# Side-chain changes in a minibinder against a Suppressor of fused-like protein

The target was a bacterial Suppressor of fused-like domain-containing protein.

Target sequence: MDLDTYKKIFSEEDAVGWDVIDEVVDALYPNQEPTHYAPDFPASLGGDSYLDGISVYQSDKQEPHFHFVTYGFSNLYYDEKSAGGDYSGFGFELTFRLKKTGDKNVTWAINFLQNIAKYVFTSGNYFEPYHVFPANSPIRLDYNTELIAVAFVLDPELGEIETPHGTVQFLQAVGITSKEFQMLKKDFSIGKVEELMGHLRKDNPLLITDLDRK

Starting binder sequence: SLSSFADELAADAEASGEEIEESVYELLDKAAKSDSYADLIEALTALKDAIKNPDLRRRARDFLASLKYAQKRRNVIFLPSDPESIRKWLASQ

In silico complex, binder last:
Amino acid sequence: MDLDTYKKIFSEEDAVGWDVIDEVVDALYPNQEPTHYAPDFPASLGGDSYLDGISVYQSDKQEPHFHFVTYGFSNLYYDEKSAGGDYSGFGFELTFRLKKTGDKNVTWAINFLQNIAKYVFTSGNYFEPYHVFPANSPIRLDYNTELIAVAFVLDPELGEIETPHGTVQFLQAVGITSKEFQMLKKDFSIGKVEELMGHLRKDNPLLITDLDRK
Amino acid sequence: SLSSFADELAADAEASGEEIEESVYELLDKAAKSDSYADLIEALTALKDAIKNPDLRRRARDFLASLKYAQKRRNVIFLPSDPESIRKWLASQ
Repeated sequence: MDLDTYKKIFSEEDAVGWDVIDEVVDALYPNQEPTHYAPDFPASLGGDSYLDGISVYQSDKQEPHFHFVTYGFSNLYYDEKSAGGDYSGFGFELTFRLKKTGDKNVTWAINFLQNIAKYVFTSGNYFEPYHVFPANSPIRLDYNTELIAVAFVLDPELGEIETPHGTVQFLQAVGITSKEFQMLKKDFSIGKVEELMGHLRKDNPLLITDLDRK
Repeated sequence: SLSSFADELAADAEASGEEIEESVYELLDKAAKSDSYADLIEALTALKDAIKNPDLRRRARDFLASLKYAQKRRNVIFLPSDPESIRKWLASQ
């Protein structure tokens, strides 16, 4: 989109990137109001949270699970300098699919996604499909889980989208076990991570994270 | 709190040499006491309009957009960042 068209369509009060993400995710869940988690201390105002929000949807596809969508890795607001860019902000938002087990406490996953965001914003490092983020600790600290890292894939339902600011990939974080991570470390490559995700997809097409998986 | 961030933004504007009208501070005080999105949005709108520094005005605008989104949604939870928890998690990498 050229700058002249951008300025005709949008005004400074428009949440240009945010509205595209909402449109896409609401189309996936047309009859559901999400639970939206907003930061108390956003980084743009001197706080420690770099995300503007995380929405949590409930999905019954494959099996009952929570589906998290971040807002803030991409460029969310009116910005003429970003009009017609190749990638919006970091070029992605994160998603996460968490198996429902009767425990309705999702706050740990919100904090985990915020921790990943702090890493990205403070280091400047970004993710692509089949990158691995090694937590080197349980992904949920108050729970006995073998999951100590995540791998990223394109979200199987959201994929990637085009915005007036450029491309946004929906990168789904997928919990992986210590055993799986140690196997990847022996010969670490994008191809090996893709092979592992392919194996997991055989019984879990949406790559839903199960904290009890061994 | 959310109202304390609005106060910090007003303080940053004055530190940059701007004079913020008393009427804006009255709205900020009202928002802090009421704990209401509507009052905070009103106060931040007035503050945004009073700020001349382009970077601070943009920060106010973006915060205002985030609050309006939160007001639009029926099911919003504000979750404070926990710097100590974040630091422990990063240190364990």

All structures and binding effects described here were calculated, and only experiments could confirm them.

## 1. W89->F

Binder W89, in helix 5, lay against target N115 and was reduced to phenylalanine. Predicted binding was unchanged, and the starting design remained the incumbent. F89 made no persistent target contact, suggesting that the contact with N115 contributed little.

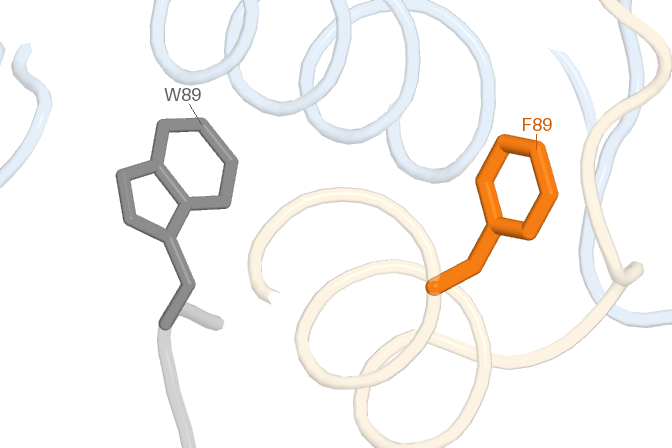
W89->F is shown with the old binder superposed on the new pose, the old side chain gray and the new orange; target residues, blue in close-ups, are here too distant to appear. In every panel, a dashed line is a polar contact in that particular model; the text goes by what most predictions agree on, which may be fewer bonds.

## 2. N75->L

Leucine replaced N75 in binder strand 1, which hydrogen-bonded to target T35 and paired with the backbone of H36. The calculation favored neither form, and asparagine stayed. L75 only grazed target H36, while binder S66 gained contact with target W18. The contacts do not explain why losing the hydrogen bonds cost so little.

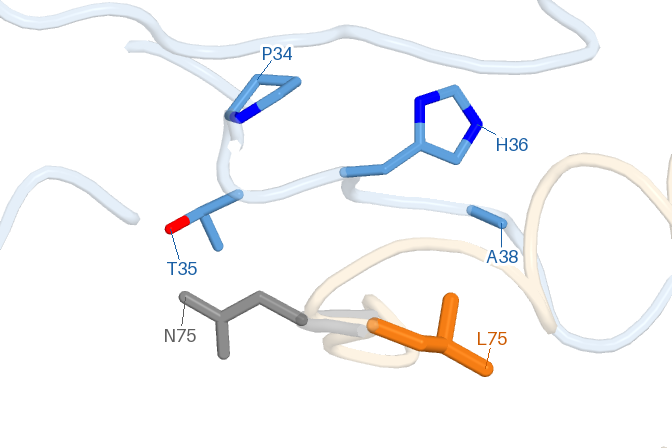
N75->L is shown beside target P34, T35, H36 and A38.

## 3. F5->A

Binder F5, in helix 1, rested on target D40, F41, P42 and L45 and was trimmed to alanine. The change was strongly favored by the calculation, and the variant became the incumbent. A5 touched only F41, but binder L2 gained a backbone hydrogen bond with target D40, and binder F63 and S66 reached target P42 and W18, respectively. Despite its many contacts, the bulky ring had probably kept the binder from settling against this loop.

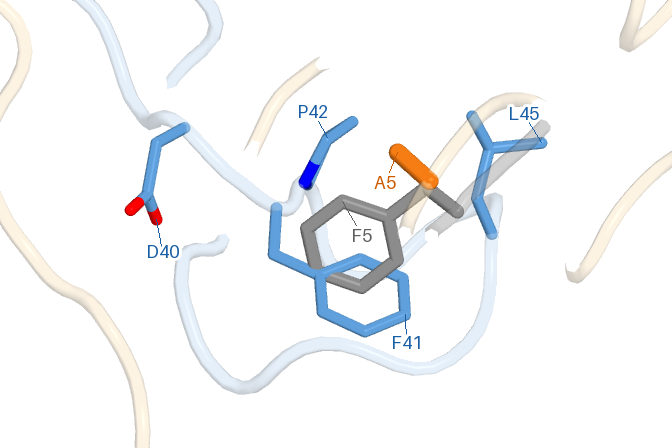
F5->A is shown with target D40, F41, P42 and L45.

## 4. S1->E

The binder's terminal S1, whose backbone hydrogen-bonded to target D40, became glutamate. This was predicted to impair binding, so serine was retained. E1 preserved the backbone bond, and the penalty may reflect repulsion between its carboxylate and that of D40.

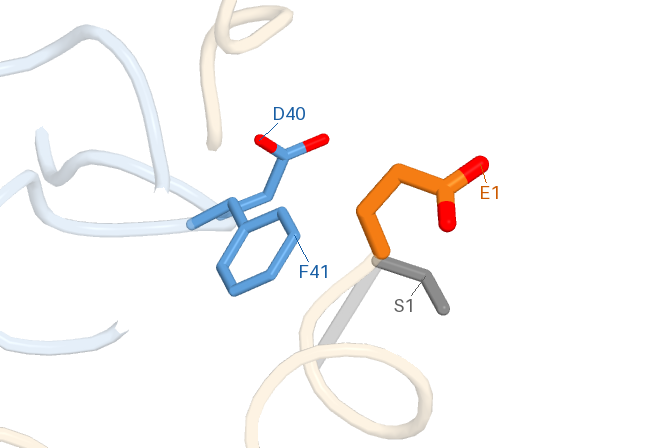
S1->E appears next to target D40 and F41.

## 5. D62->H

Histidine replaced D62, which contacted target Y77 from binder helix 4. Predicted binding was reduced, and the incumbent stood. H62 still met Y77, and binder K72 gained a salt bridge with target D22. However, binder S1 and R61 lost hydrogen bonds to target D40 and Y78, and binder F63 left target P42. These indirect losses may account for the result.

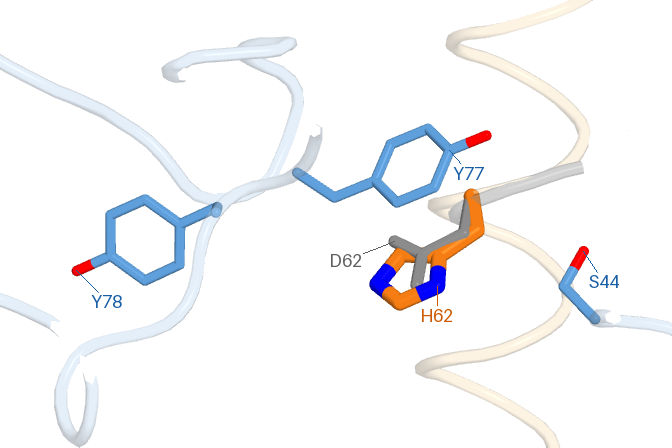
D62->H is shown with target S44, Y77 and Y78.

## 6. Y69->K

Binder Y69, in helix 4, touched target W18, D22 and H36 and hydrogen-bonded to D22. Its replacement by lysine improved predicted binding and was carried forward. K69 formed salt bridges with target D19 and D22 while lying against A15 and W18. Lysine probably suited the site because its methylene chain preserved packing while its charged tip complemented both acids.

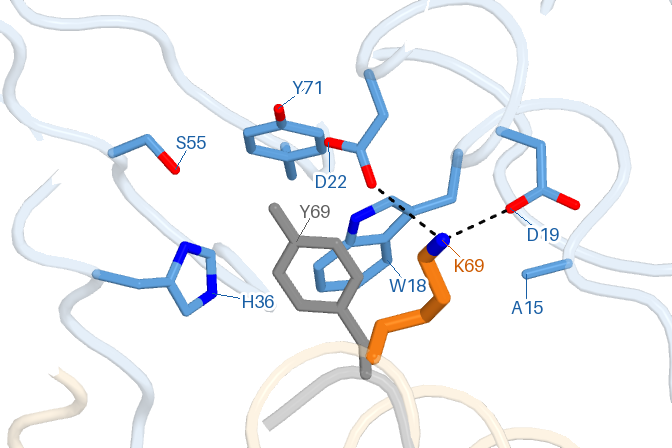
Y69->K is shown among target residues including A15, W18, D19, D22 and H36.

## 7. R74->P

Proline replaced binder loop residue R74, which touched target E33 and bonded to it through the backbone. The variant was predicted to bind about as well as the incumbent and was set aside. P74 kept the contact without the hydrogen bond, as expected of a residue lacking an amide hydrogen. New packing elsewhere, including binder L9 against target L45, may have compensated.

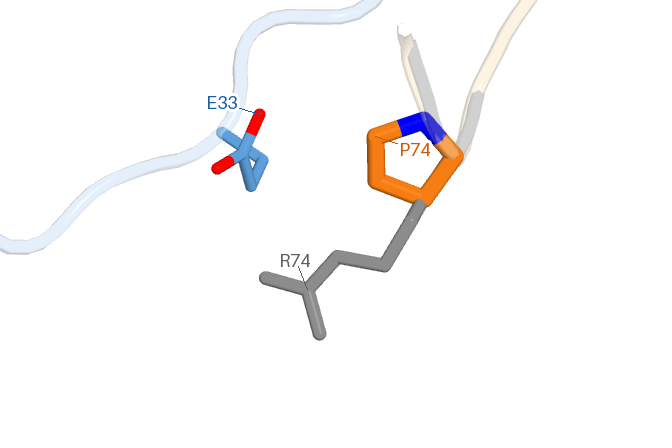
R74->P appears beside target E33.

## 8. E8->N

Binder E8, which met target F41 from helix 1, became asparagine. The calculation was indifferent, and the incumbent was kept. N8 still touched F41 and added a hydrogen bond to the backbone of target L45. Such a bond may merely repay the cost of displacing water.

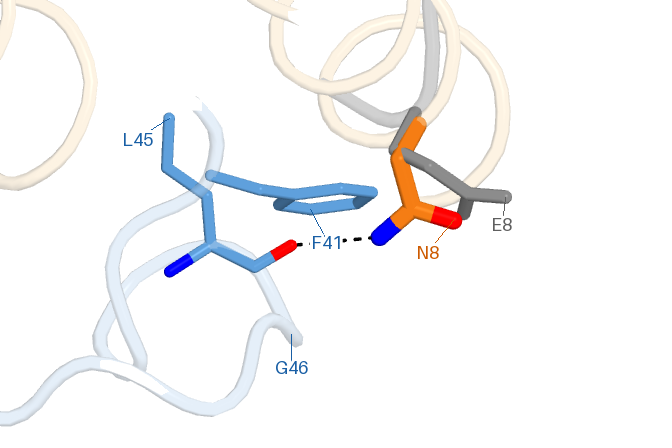
E8->N is shown with target F41, L45 and G46.

## 9. A60->L

Binder A60, in helix 4, had no lasting target contact and was enlarged to leucine. Predicted binding stayed level, so alanine remained. L60 brushed target L45 and binder R59 reached target S44, but binder S1 and L2 lost their backbone bonds to target D40. The gains and losses may have canceled.

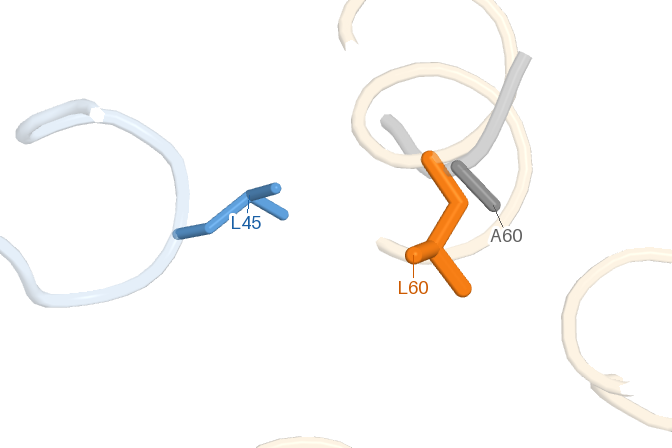
A60->L appears near target L45.

## 10. E8->N/D12->I/R74->P

This variant combined changes in binder helix 1 and the loop before strand 1. E8 had touched target F41, R74 had engaged target E33, and D12 had lacked a stable partner. Predicted binding was greatly improved, and all three changes entered the incumbent.

I12 packed against target F41 and L45, while N8 and P74 stayed beside F41 and E33, respectively. Binder L9 also reached F41 and binder R59 met target S44 and L45, although binder L2 left target D40. Exchanging an acid for a hydrophobic side chain beside F41 and L45 is a plausible explanation, since the other two changes had been neutral singly. D12->I was never tested alone, however, so the credit belongs to the combination.

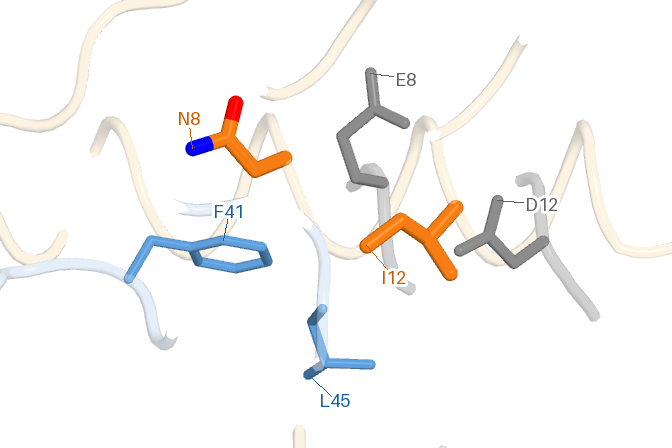
E8->N and D12->I are shown with target F41 and L45.

## 11. S4->A/N8->E/W89->F

In the incumbent, binder S4 hydrogen-bonded to target D40, N8 touched target F41, and W89 now lay on target L45 and G46. Changing all three was strongly disfavored by the calculation, and none was kept. E8 still met F41, but A4 and F89 had no regular partners. Binder L9 and I12 lost F41, and I12 also lost L45. Poorer coverage of this hydrophobic patch was a likely cause, though the variant did not separate the changes.

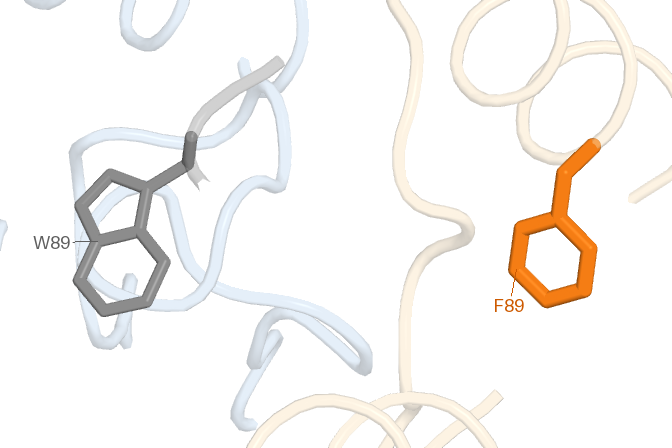
W89->F is shown with the old binder superposed on the new pose and no target residue near enough to draw.

## 12. R59->Y

Tyrosine replaced R59 in binder helix 4, which contacted target S44 and L45 and hydrogen-bonded to the S44 backbone. No appreciable effect on binding was predicted, and arginine stayed. Y59 kept both packing contacts without the bond, suggesting that the bond was dispensable.

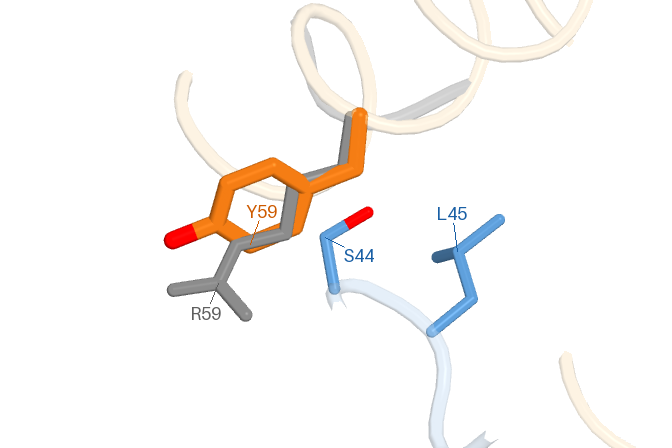
R59->Y appears with target S44 and L45.

## 13. S66->Q

Binder S66, in helix 4, sat against target W18 and Y77 and was lengthened to glutamine. Predicted binding fell sharply, leaving the incumbent in place. Q66 retained those neighbors and hydrogen-bonded to the backbone of target D52, yet binder L9 and I12 lost their hold on the target's F41/L45 patch. The longer side chain may have gained local contacts at the expense of the fit of helix 1.

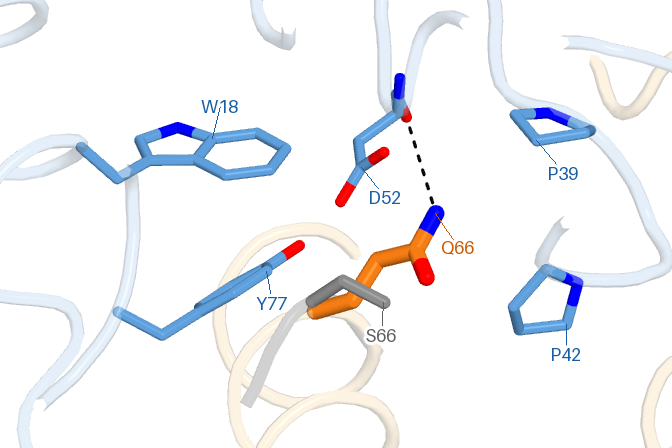
S66->Q is shown among target W18, P39, P42, D52 and Y77.

## 14. D62->H

Binder D62, still against target Y77, was again changed to histidine. This time predicted binding was unchanged, and aspartate was retained. H62 touched Y77 without the losses elsewhere seen in variant 5, so its effect apparently depended on the surrounding sequence.

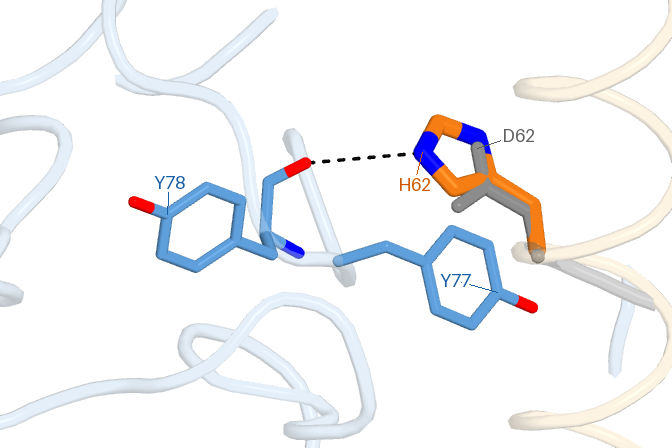
D62->H appears beside target Y77 and Y78.

## 15. P74->I

Isoleucine replaced P74, which leaned on target E33 from the binder loop. The change was predicted to impair binding severely and was dropped. I74 still touched E33, but the binder shifted, and its L9 and I12 lost contact with the target's F41/L45 patch. Because arginine and proline had been comparable earlier, a poor fit of the β-branched side chain seems likelier than a strict need for proline.

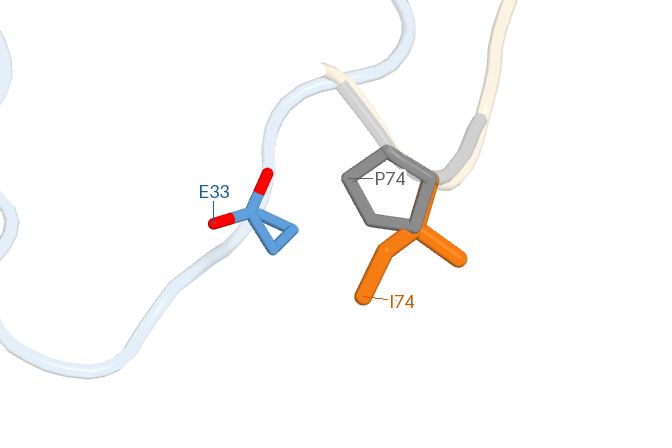
P74->I is shown with target E33.

## 16. N8->E

Binder N8, beside target F41, was returned to glutamate. The calculation strongly disfavored this reversal, and asparagine stayed. E8 touched F41 and binder L9 moved from F41 to target L45, while binder I12 lost both. The same two residues had been interchangeable in variant 8, so asparagine may matter chiefly by allowing I12 to pack. This change alone could also account for the result of variant 11.

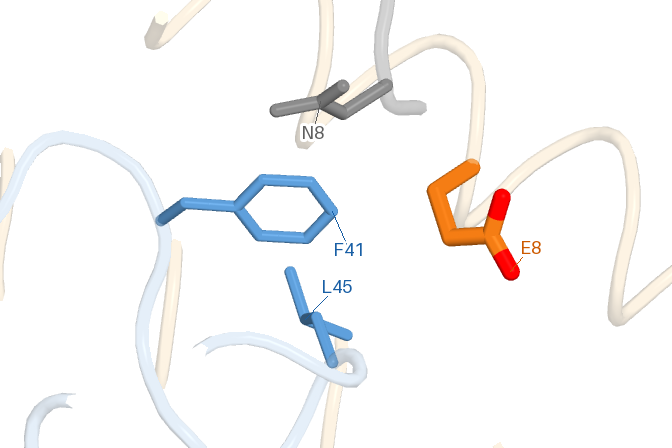
N8->E appears with target F41 and L45.

## 17. D62->R

Arginine reversed the charge of binder D62, the neighbor of target Y77. Computed binding was essentially the same, and the incumbent held. R62 kept Y77 and hydrogen-bonded to the backbone of target Y78. Binder R61 traded its bonds to the backbones of target E12 and Y78 for a salt bridge with E12, apparently an even exchange.

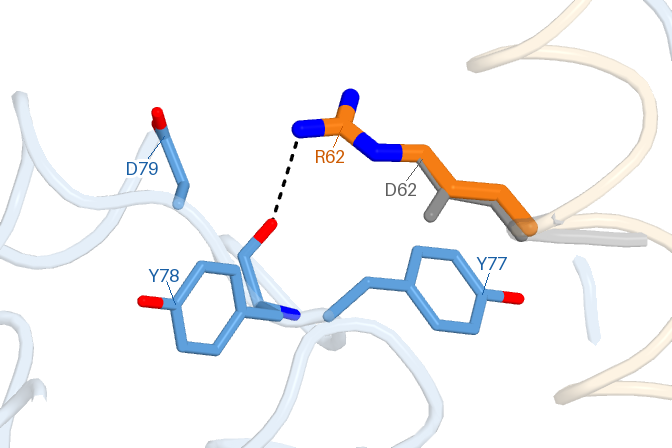
D62->R is shown with target Y77, Y78 and D79.

## 18. S1->N/L9->Y/R73->M

Before these changes, binder S1 bonded to target D40 and L9 touched target F41. Binder loop residue R73 formed salt bridges with target D22, D26 and E33 and lay against P34 and H36. Predicted binding was greatly reduced, and the variant was discarded. N1 scarcely reached D40, Y9 contacted target F41 and L45, and M73 retained only H36. Removing the positive charge from the acidic cluster is a likely cause, but no change was isolated.

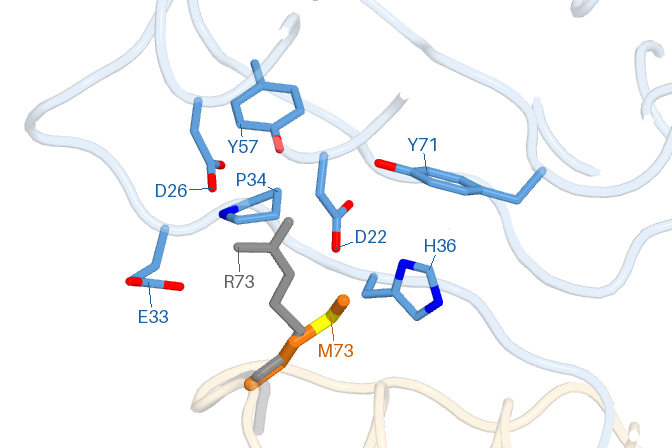
R73->M is shown among target residues including D22, D26, E33, P34 and H36.

## What the target wants from a binder

The best design overall was variant 10, which carried F5->A/E8->N/D12->I/Y69->K/R74->P. Its interface was modelled confidently, and it was predicted to bind far better than the start.

Final binder sequence: SLSSAADNLAAIAEASGEEIEESVYELLDKAAKSDSYADLIEALTALKDAIKNPDLRRRARDFLASLKKAQKRPNVIFLPSDPESIRKWLASQ

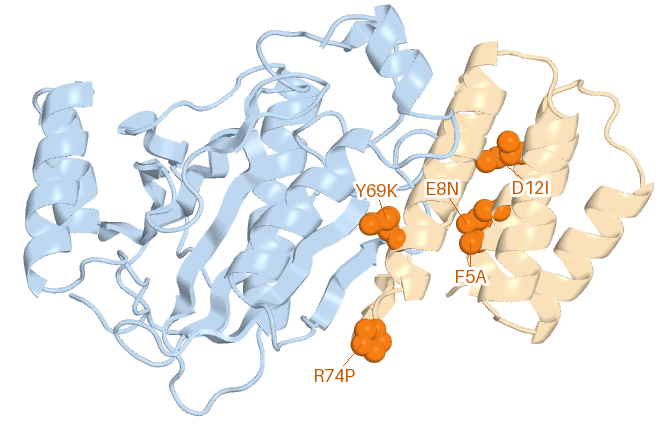
The final complex is shown with the target pale blue, the binder pale orange and side chains differing from the start as orange spheres.

The predictions favor hydrophobic coverage of target F41 and L45, supplied by binder L9, I12, F63, I86 and W89, together with a small residue at position 5 and asparagine at 8 when I12 is present. Loss of I12 packing accompanied most of the large setbacks.

They also favor long, positively charged side chains facing the target's acids: binder K69 at target D19 and D22, and probably binder R73 at target D22, D26 and E33. Binder N75, I77 and L79 paired through their backbones with target H36, A38 and D40, though of these only position 75 was varied, and it tolerated leucine. Binder position 59 accepted tyrosine, and position 62 accepted histidine or arginine in the final background.

The calculations argue against a bulky ring at binder position 5, glutamate at 1, glutamate at 8 alongside I12, glutamine in place of the small S66, and isoleucine at 74. The number of contacts made by a single side chain was a poor guide to predicted binding, which appeared to depend more on how well the rest of the interface could settle around it.